# A helical minibinder against a Nocardiopsis alba peptidoglycan binding domain protein

Target sequence: MIDGQLASLTARATQRALVVKVDGTWEKETVRAMQRRCWPAGSAVDGLLGPQTVRAVQRRVGAGVDGVWPSIRSVANSGIVTFNTAARSETTRKLQKALNSGKF

Starting binder, 82 residues: NEILDLLERYAGDSAENRRKYERLRRRIERFERASRDREPTDEEKDAVFDEILNFIESLLKDGSANADEAREIVRATERYFQ

This is the structural model for those sequences.
Amino acid sequence: MIDGQLASLTARATQRALVVKVDGTWEKETVRAMQRRCWPAGSAVDGLLGPQTVRAVQRRVGAGVDGVWPSIRSVANSGIVTFNTAARSETTRKLQKALNSGKF
Amino acid sequence: NEILDLLERYAGDSAENRRKYERLRRRIERFERASRDREPTDEEKDAVFDEILNFIESLLKDGSANADEAREIVRATERYFQ
Repeated sequence: MIDGQLASLTARATQRALVVKVDGTWEKETVRAMQRRCWPAGSAVDGLLGPQTVRAVQRRVGAGVDGVWPSIRSVANSGIVTFNTAARSETTRKLQKALNSGKF
Repeated sequence: NEILDLLERYAGDSAENRRKYERLRRRIERFERASRDREPTDEEKDAVFDEILNFIESLLKDGSANADEAREIVRATERYFQ
């Protein structure tokens, strides 16, 4: 489904593509795998889904590169990520396209 | 109610945090009453979720909860809205 909604289905599909635990929850290991996938080889990864990581994902999936992903909620200073499931976003739509075509 | 029990527990005995908890409890109870008559929209759920997240952030800022405890509350909140 390409609807721009980041919820359990897309979160799990991302984890399958990253070859990490598929539980629908983007904990630190999922974010580190995402960073390794999206950053240049050898880059240090911290498991924090901040603006630089968002820009890297956006570049990889061909979305506008502005470091803003409305579908993502972070709890400040904790590394906790959850989703705004009502949000529809270009970044999520492009991610869904990449996942469906096997290109993420 | 699991989420209200957790929120009250981490508000603890701080007068300020208990006031925040009481406001949030009333908000959640209004949401539950409205939800008996019709399915809430995703936007309505997200608004309440955001209010819970604001409370969690205040607990982190004043040291009333640590990161592991905040994670527990966030995951319980996710379950509550499933």

The site on this peptidoglycan binding domain protein combined strands with neighbouring loops, and the binder met it with helices 3 and 4. On helix 3, D46 and D50 formed salt bridges with target R73, while F49 and L53 lay against that arginine. On helix 4, R71 and R75 paired with target E27, V74 rested on target I80 and T82, and E78 hydrogen-bonded to target T82.

Every structure and outcome here came from computational prediction, and none was measured at the bench. All mutations were in the binder, and each mutant was built on and compared with the reference, the best design up to that point.

## Helices 3 and 4 across the target strands

The first mutant combined A to G at position 70 with R to L at position 75, and the model suggested that this greatly hindered recognition. Binder R75 had paired with target E27, leaned on T25 and hydrogen-bonded to the V81 backbone, whereas binder A70 only grazed target I80. The mutant could not be placed reliably. Leucine cannot make those polar contacts and glycine tends to loosen a helix, so either could have contributed.

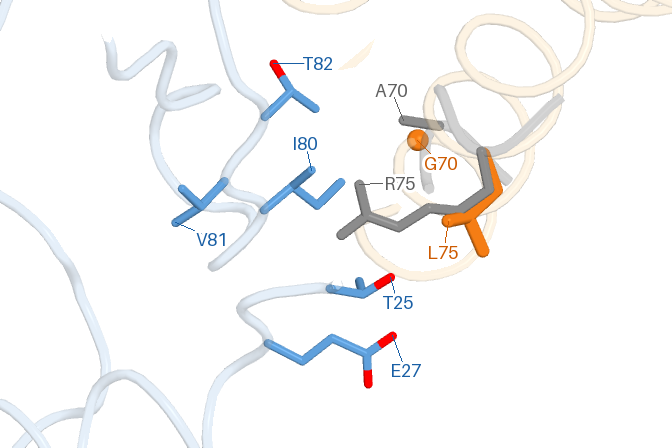
R to L at position 75 and A to G at position 70, with old side chains gray, new ones orange, and target T25, E27, I80, V81 and T82 blue. Here and below, any dashes link polar atoms that lie close in one sampled model; only those that persist from model to model count as bonds in the text.

F to L at position 49, with L to Q at position 60, seemed to diminish predicted affinity sharply. Binder F49 had covered target R73 and T82, and binder L60 had brushed target V75, A76 and S78. No dependable pose emerged, perhaps because the mutant gave up nonpolar surface in both places.

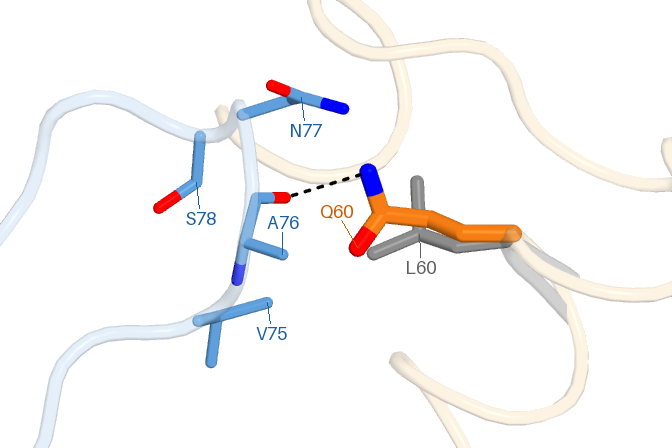
L to Q at position 60, beside target V75, A76, N77 and S78.

In the model, A to V at position 70 together with R to I at position 71 appeared unfavorable to binding. Binder R71 had both paired with target E27 and lain on target I80. Isoleucine could supply only the nonpolar part, and both new residues are β-branched, which helices tolerate poorly. These were inferences, as the mutant's placement was uncertain.

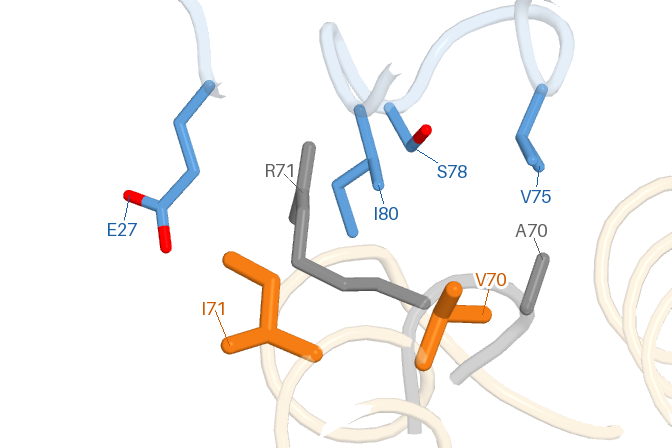
R to I at position 71 and A to V at position 70, near target E27, V75, S78 and I80.

Versus the reference, F to S at position 49 with L to H at position 60 was predicted to bind worse. Serine removed the ring that had covered target R73 and T82, and no clear pose remained. The contacts did not explain why this cost less than the milder-looking leucine and glutamine pair.

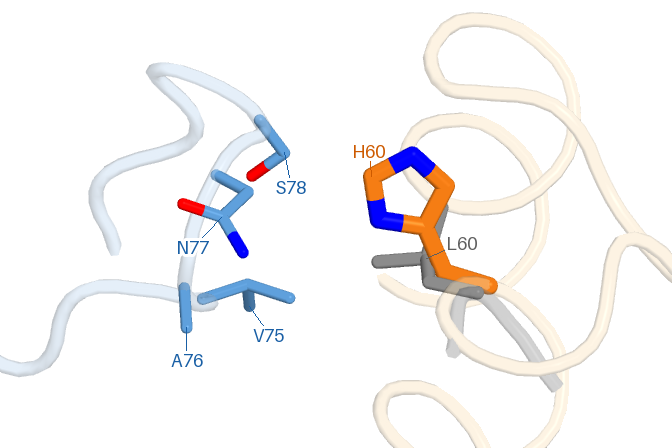
L to H at position 60, laid onto the reference pose near target V75, A76, N77 and S78.

Changing F to Y at position 49 and E to Y at position 78 hurt predicted binding badly. Both original residues had touched target T82, binder F49 by packing and binder E78 by a hydrogen bond. The model could not settle the mutant on the target. An added hydroxyl and a new ring may have crowded that threonine.

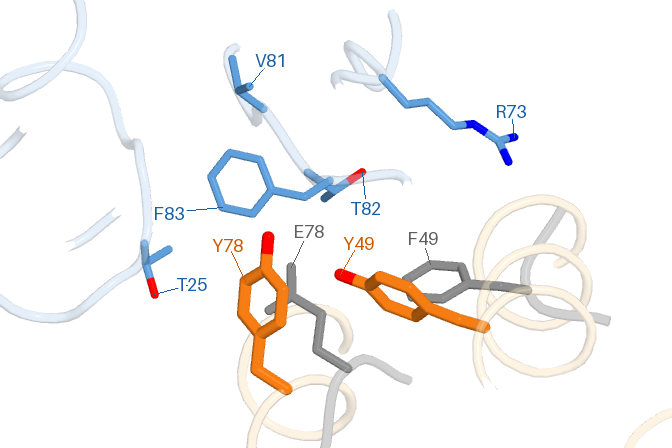
E to Y at position 78 and F to Y at position 49, with target T25, R73, V81, T82 and F83.

## The nonpolar patch at target V75 and I80

With L to R at position 60 and V to F at position 74, modelled engagement of the target waned steeply. Binder V74 had nestled against target I80 and T82, where a phenyl ring might not fit, and the arginine brought charge toward nonpolar target V75 and A76. No trustworthy complex was available to test either idea.

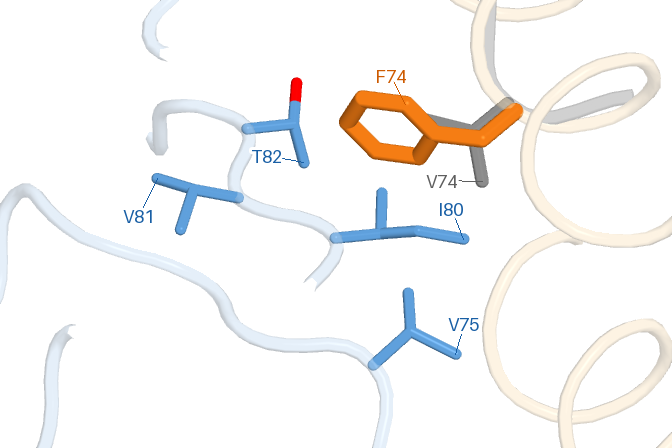
V to F at position 74, superposed on the reference pose with target V75, I80, V81 and T82.

The model suggested that I to H at position 56, with R to A at position 71, severely hindered recognition. Binder I56 had only skimmed target V75, but alanine gave up the reach and charge with which binder R71 had engaged target I80 and E27. The pose was unresolved, as in the earlier mutant lacking this arginine.

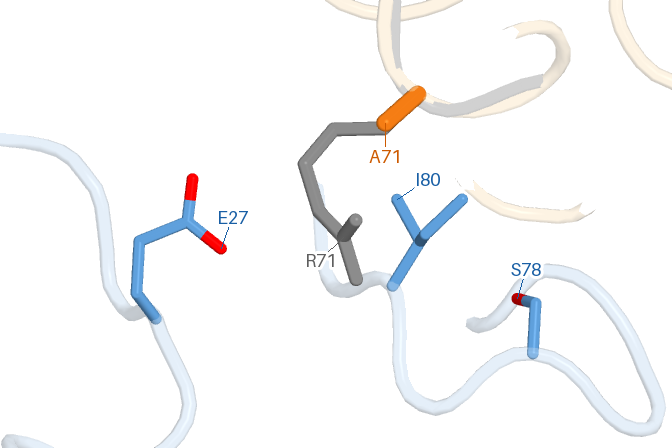
R to A at position 71, laid onto the reference pose beside target E27, S78 and I80.

L to K at position 60, with V to W at position 74, seemed to cut predicted affinity heavily. Again a cation replaced the leucine near target A76, and an even larger ring replaced the valine on target I80 and T82. Again no reliable pose resulted, consistent with limited room there.

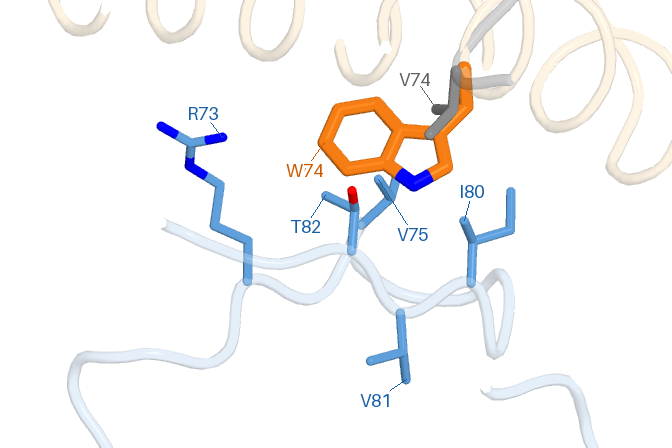
V to W at position 74, overlaid on the reference pose with target R73, V75, I80, V81 and T82.

Placed in the reference, E to M at position 57 with V to F at position 74 appeared highly unfavorable to predicted binding. Binder E57 had made only glancing contact with target S74, V75 and A76. This mutant also lacked a defined pose despite keeping binder L60, which strengthened the suspicion against a ring at position 74 without isolating it.

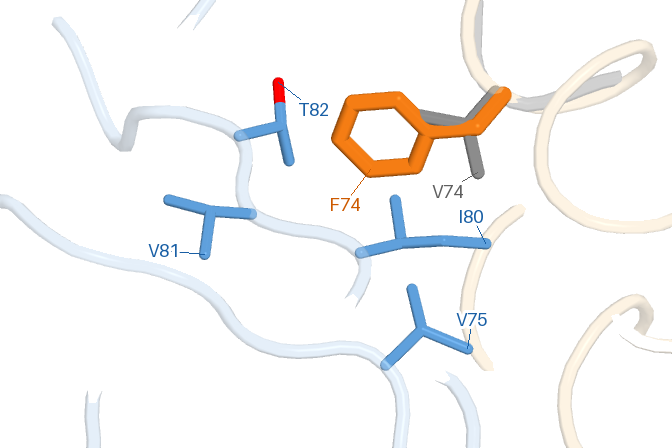
V to F at position 74, set on the reference pose among target V75, I80, V81 and T82.

## Around target R73 and A76

Versus the reference, D to Y at position 50 with E to K at position 57 was predicted to bind far worse. Tyrosine could not keep the salt bridge from binder D50 to target R73, and lysine reversed a charge on the same helix face. The model found no firm placement, plausibly because that face had become less welcoming to an arginine.

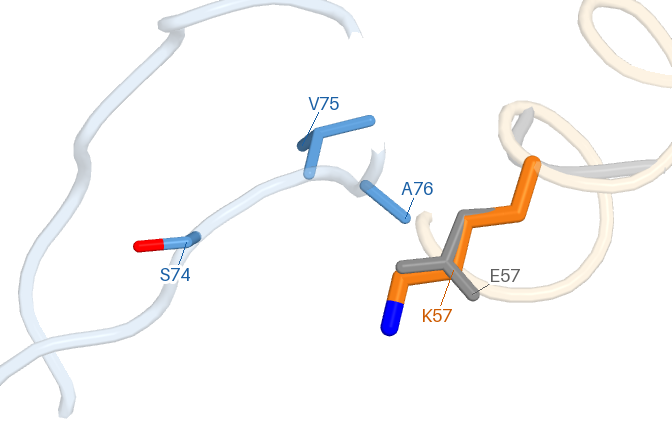
E to K at position 57, laid onto the reference pose near target S74, V75 and A76.

The change of F to S at position 49 and E to L at position 57 hurt modelled binding greatly. It removed both the ring over target R73 and T82 and the acid near target A76. The pose was indeterminate, so nothing showed that leucine offered useful packing in return.

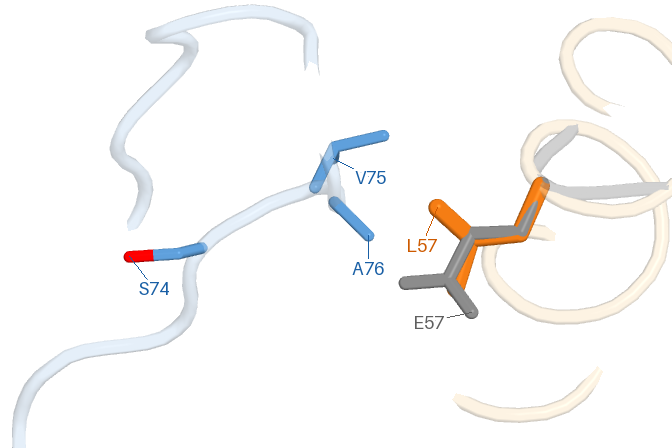
E to L at position 57, superposed on the reference pose with target S74, V75 and A76.

Predicted engagement also fell steeply with F to D at position 49 and E to L at position 57. Aspartate might have paired with target R73, but no credible complex emerged. An acid here apparently could not make up for losing both the binder's F49 ring and its E57 carboxylate.

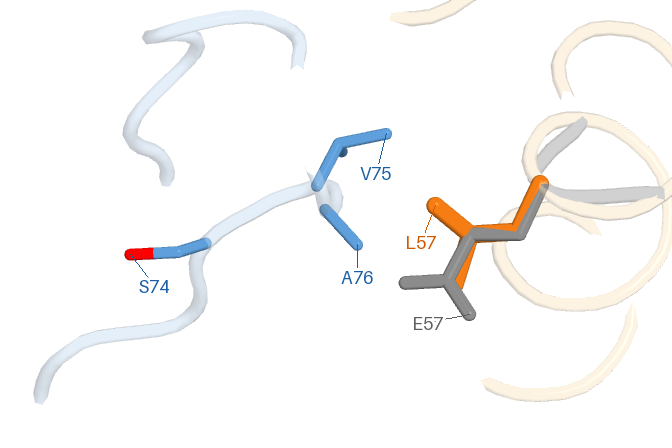
E to L at position 57, overlaid on the reference pose beside target S74, V75 and A76.

The model suggested that L to Y at position 60, with E to S at position 78, strongly hindered recognition. Serine was probably too short to keep the hydrogen bond to target T82, and tyrosine may have been too bulky beside target A76. With the placement uncertain, the two effects could not be separated.

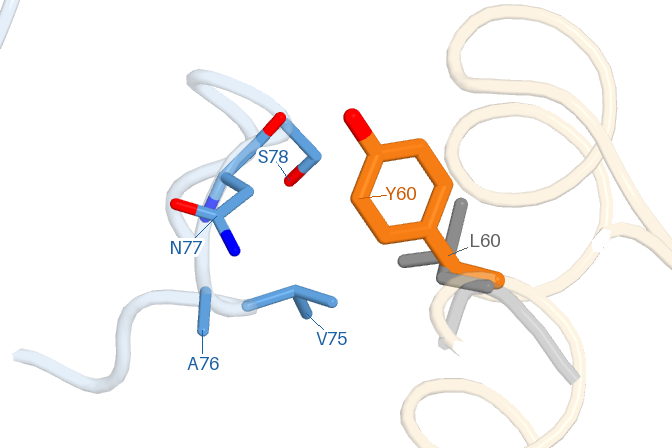
L to Y at position 60, laid onto the reference pose with target V75, A76, N77 and S78.

D to Y at position 46, with E to D at position 57, seemed to enhance predicted affinity greatly, and this mutant became the reference. Binder D46 had paired with target R73 and hydrogen-bonded to the A86 backbone; the tyrosine instead lay on target N84 and A86. Binder D57 went beyond the glutamate's glancing contact, forming a salt bridge with target R73, packing against A76 and hydrogen-bonding to its backbone.

Elsewhere, binder D42 gained a salt bridge with target R88, binder N54 a hydrogen bond to target R73, and binder L60 firmer contact with target A76. The arginine had in effect exchanged one acidic partner for another. Keeping the charge at position 57 on a shorter side chain may have mattered, since methionine, lysine and leucine had all discarded it, but neither mutation was tested alone.

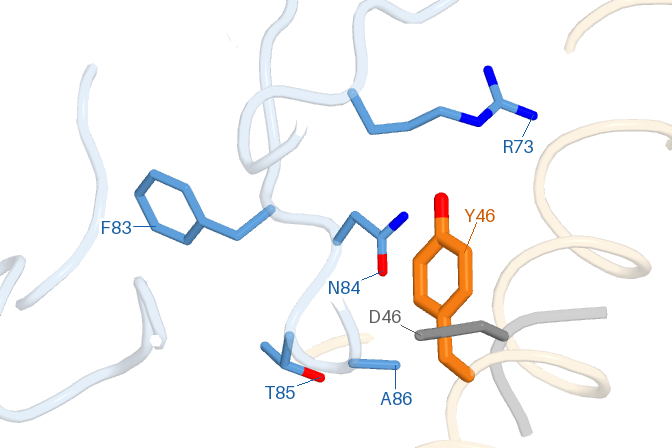
D to Y at position 46, with target R73, F83, N84, T85 and A86.

## The polar contacts of helices 3 and 4

In the new reference, E to H at position 72 with F to Q at position 81 appeared favorable to predicted binding, and both were carried forward. Neither original residue had held a steady target contact, nor did the histidine. Binder Q81, however, hydrogen-bonded to the backbone of target F83 and T85, and to the T85 side chain, against which it also packed. Binder Y46 lost its contact with target A86. The glutamine's amide, able to donate and accept hydrogen bonds, was the likelier source of the gain, though it was not isolated.

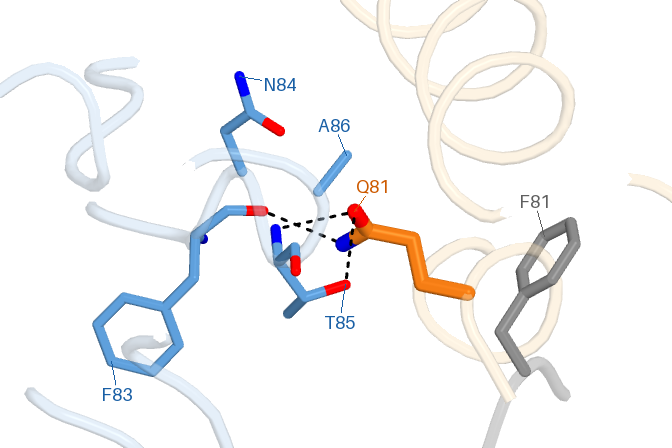
F to Q at position 81, beside target F83, N84, T85 and A86.

Versus this reference, D to H at position 50 with E to L at position 78 was predicted to bind much worse. It removed the acids that had held target R73 and T82, and no convincing pose survived. Binder D57 and Q81 were apparently not enough to compensate.

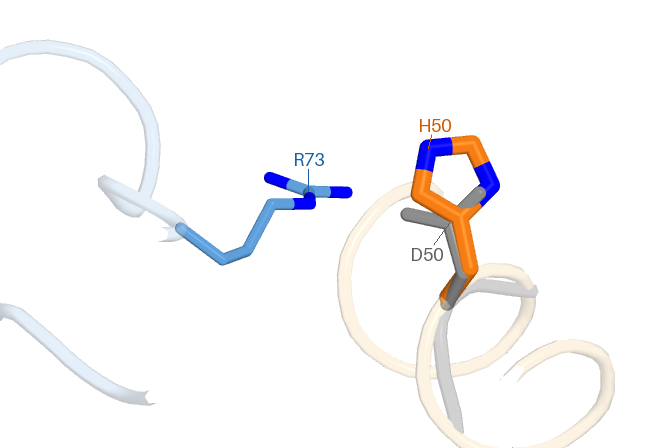
D to H at position 50, superposed on the reference pose next to target R73.

Changing E to Y at position 43 and R to E at position 75 hurt predicted binding severely. Binder E43 had only brushed target A86, whereas binder R75 had engaged target T25, E27 and V81. The model could not place the mutant with confidence. A glutamate facing target E27 would presumably turn attraction into repulsion.

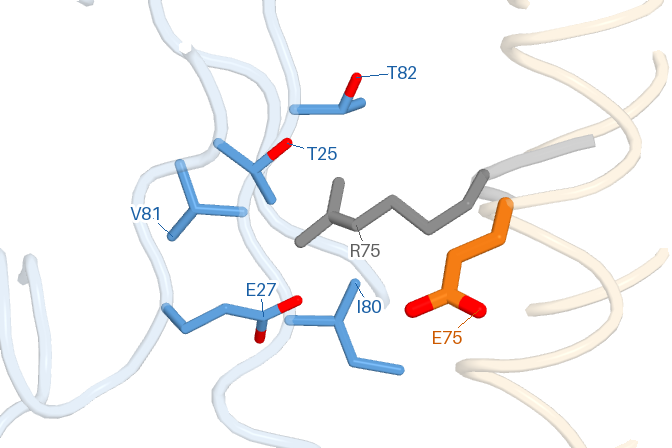
R to E at position 75, laid onto the reference pose with target T25, E27, I80, V81 and T82.

## The interface as a whole

The best design carried D to Y at position 46, E to D at position 57, E to H at position 72 and F to Q at position 81. Its interface was confidently modelled, and it was predicted to bind far better than the start.

Final binder: NEILDLLERYAGDSAENRRKYERLRRRIERFERASRDREPTDEEKYAVFDEILNFIDSLLKDGSANADEARHIVRATERYQQ

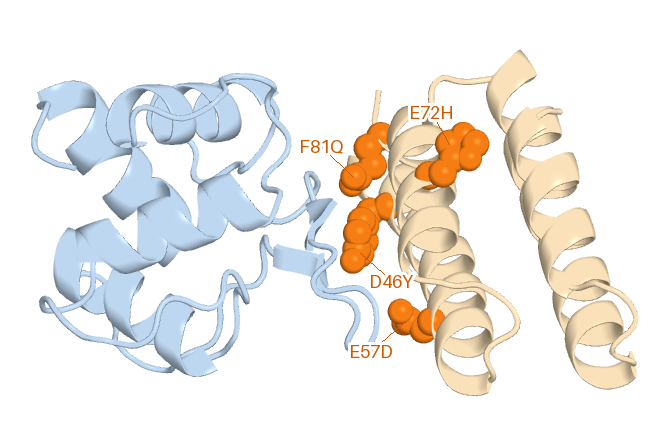
The final complex, with the target pale blue, the binder pale orange and the side chains that differ from the start as orange spheres.

Because the mutations came in pairs, single-position preferences remained inferences. Around target R73, the predictions favored binder aspartates at 50 and 57, supported by N54 and L53. Opposite target E27, they favored arginines at 71 and 75. Between these charged anchors they favored closely fitted nonpolar residues: binder F49 on target T82, binder V74 on target V75, I80 and T82, and binder L60 on target A76. Along target T82 to R88, the preferred design offered hydrogen bonds from E78 and Q81, a ring at 46 and an acid at 42.

The predictions argued against removing or reversing the anchoring charges, placing an aromatic ring at 74, or replacing binder F49, L60 or E78 with any of the residues tried.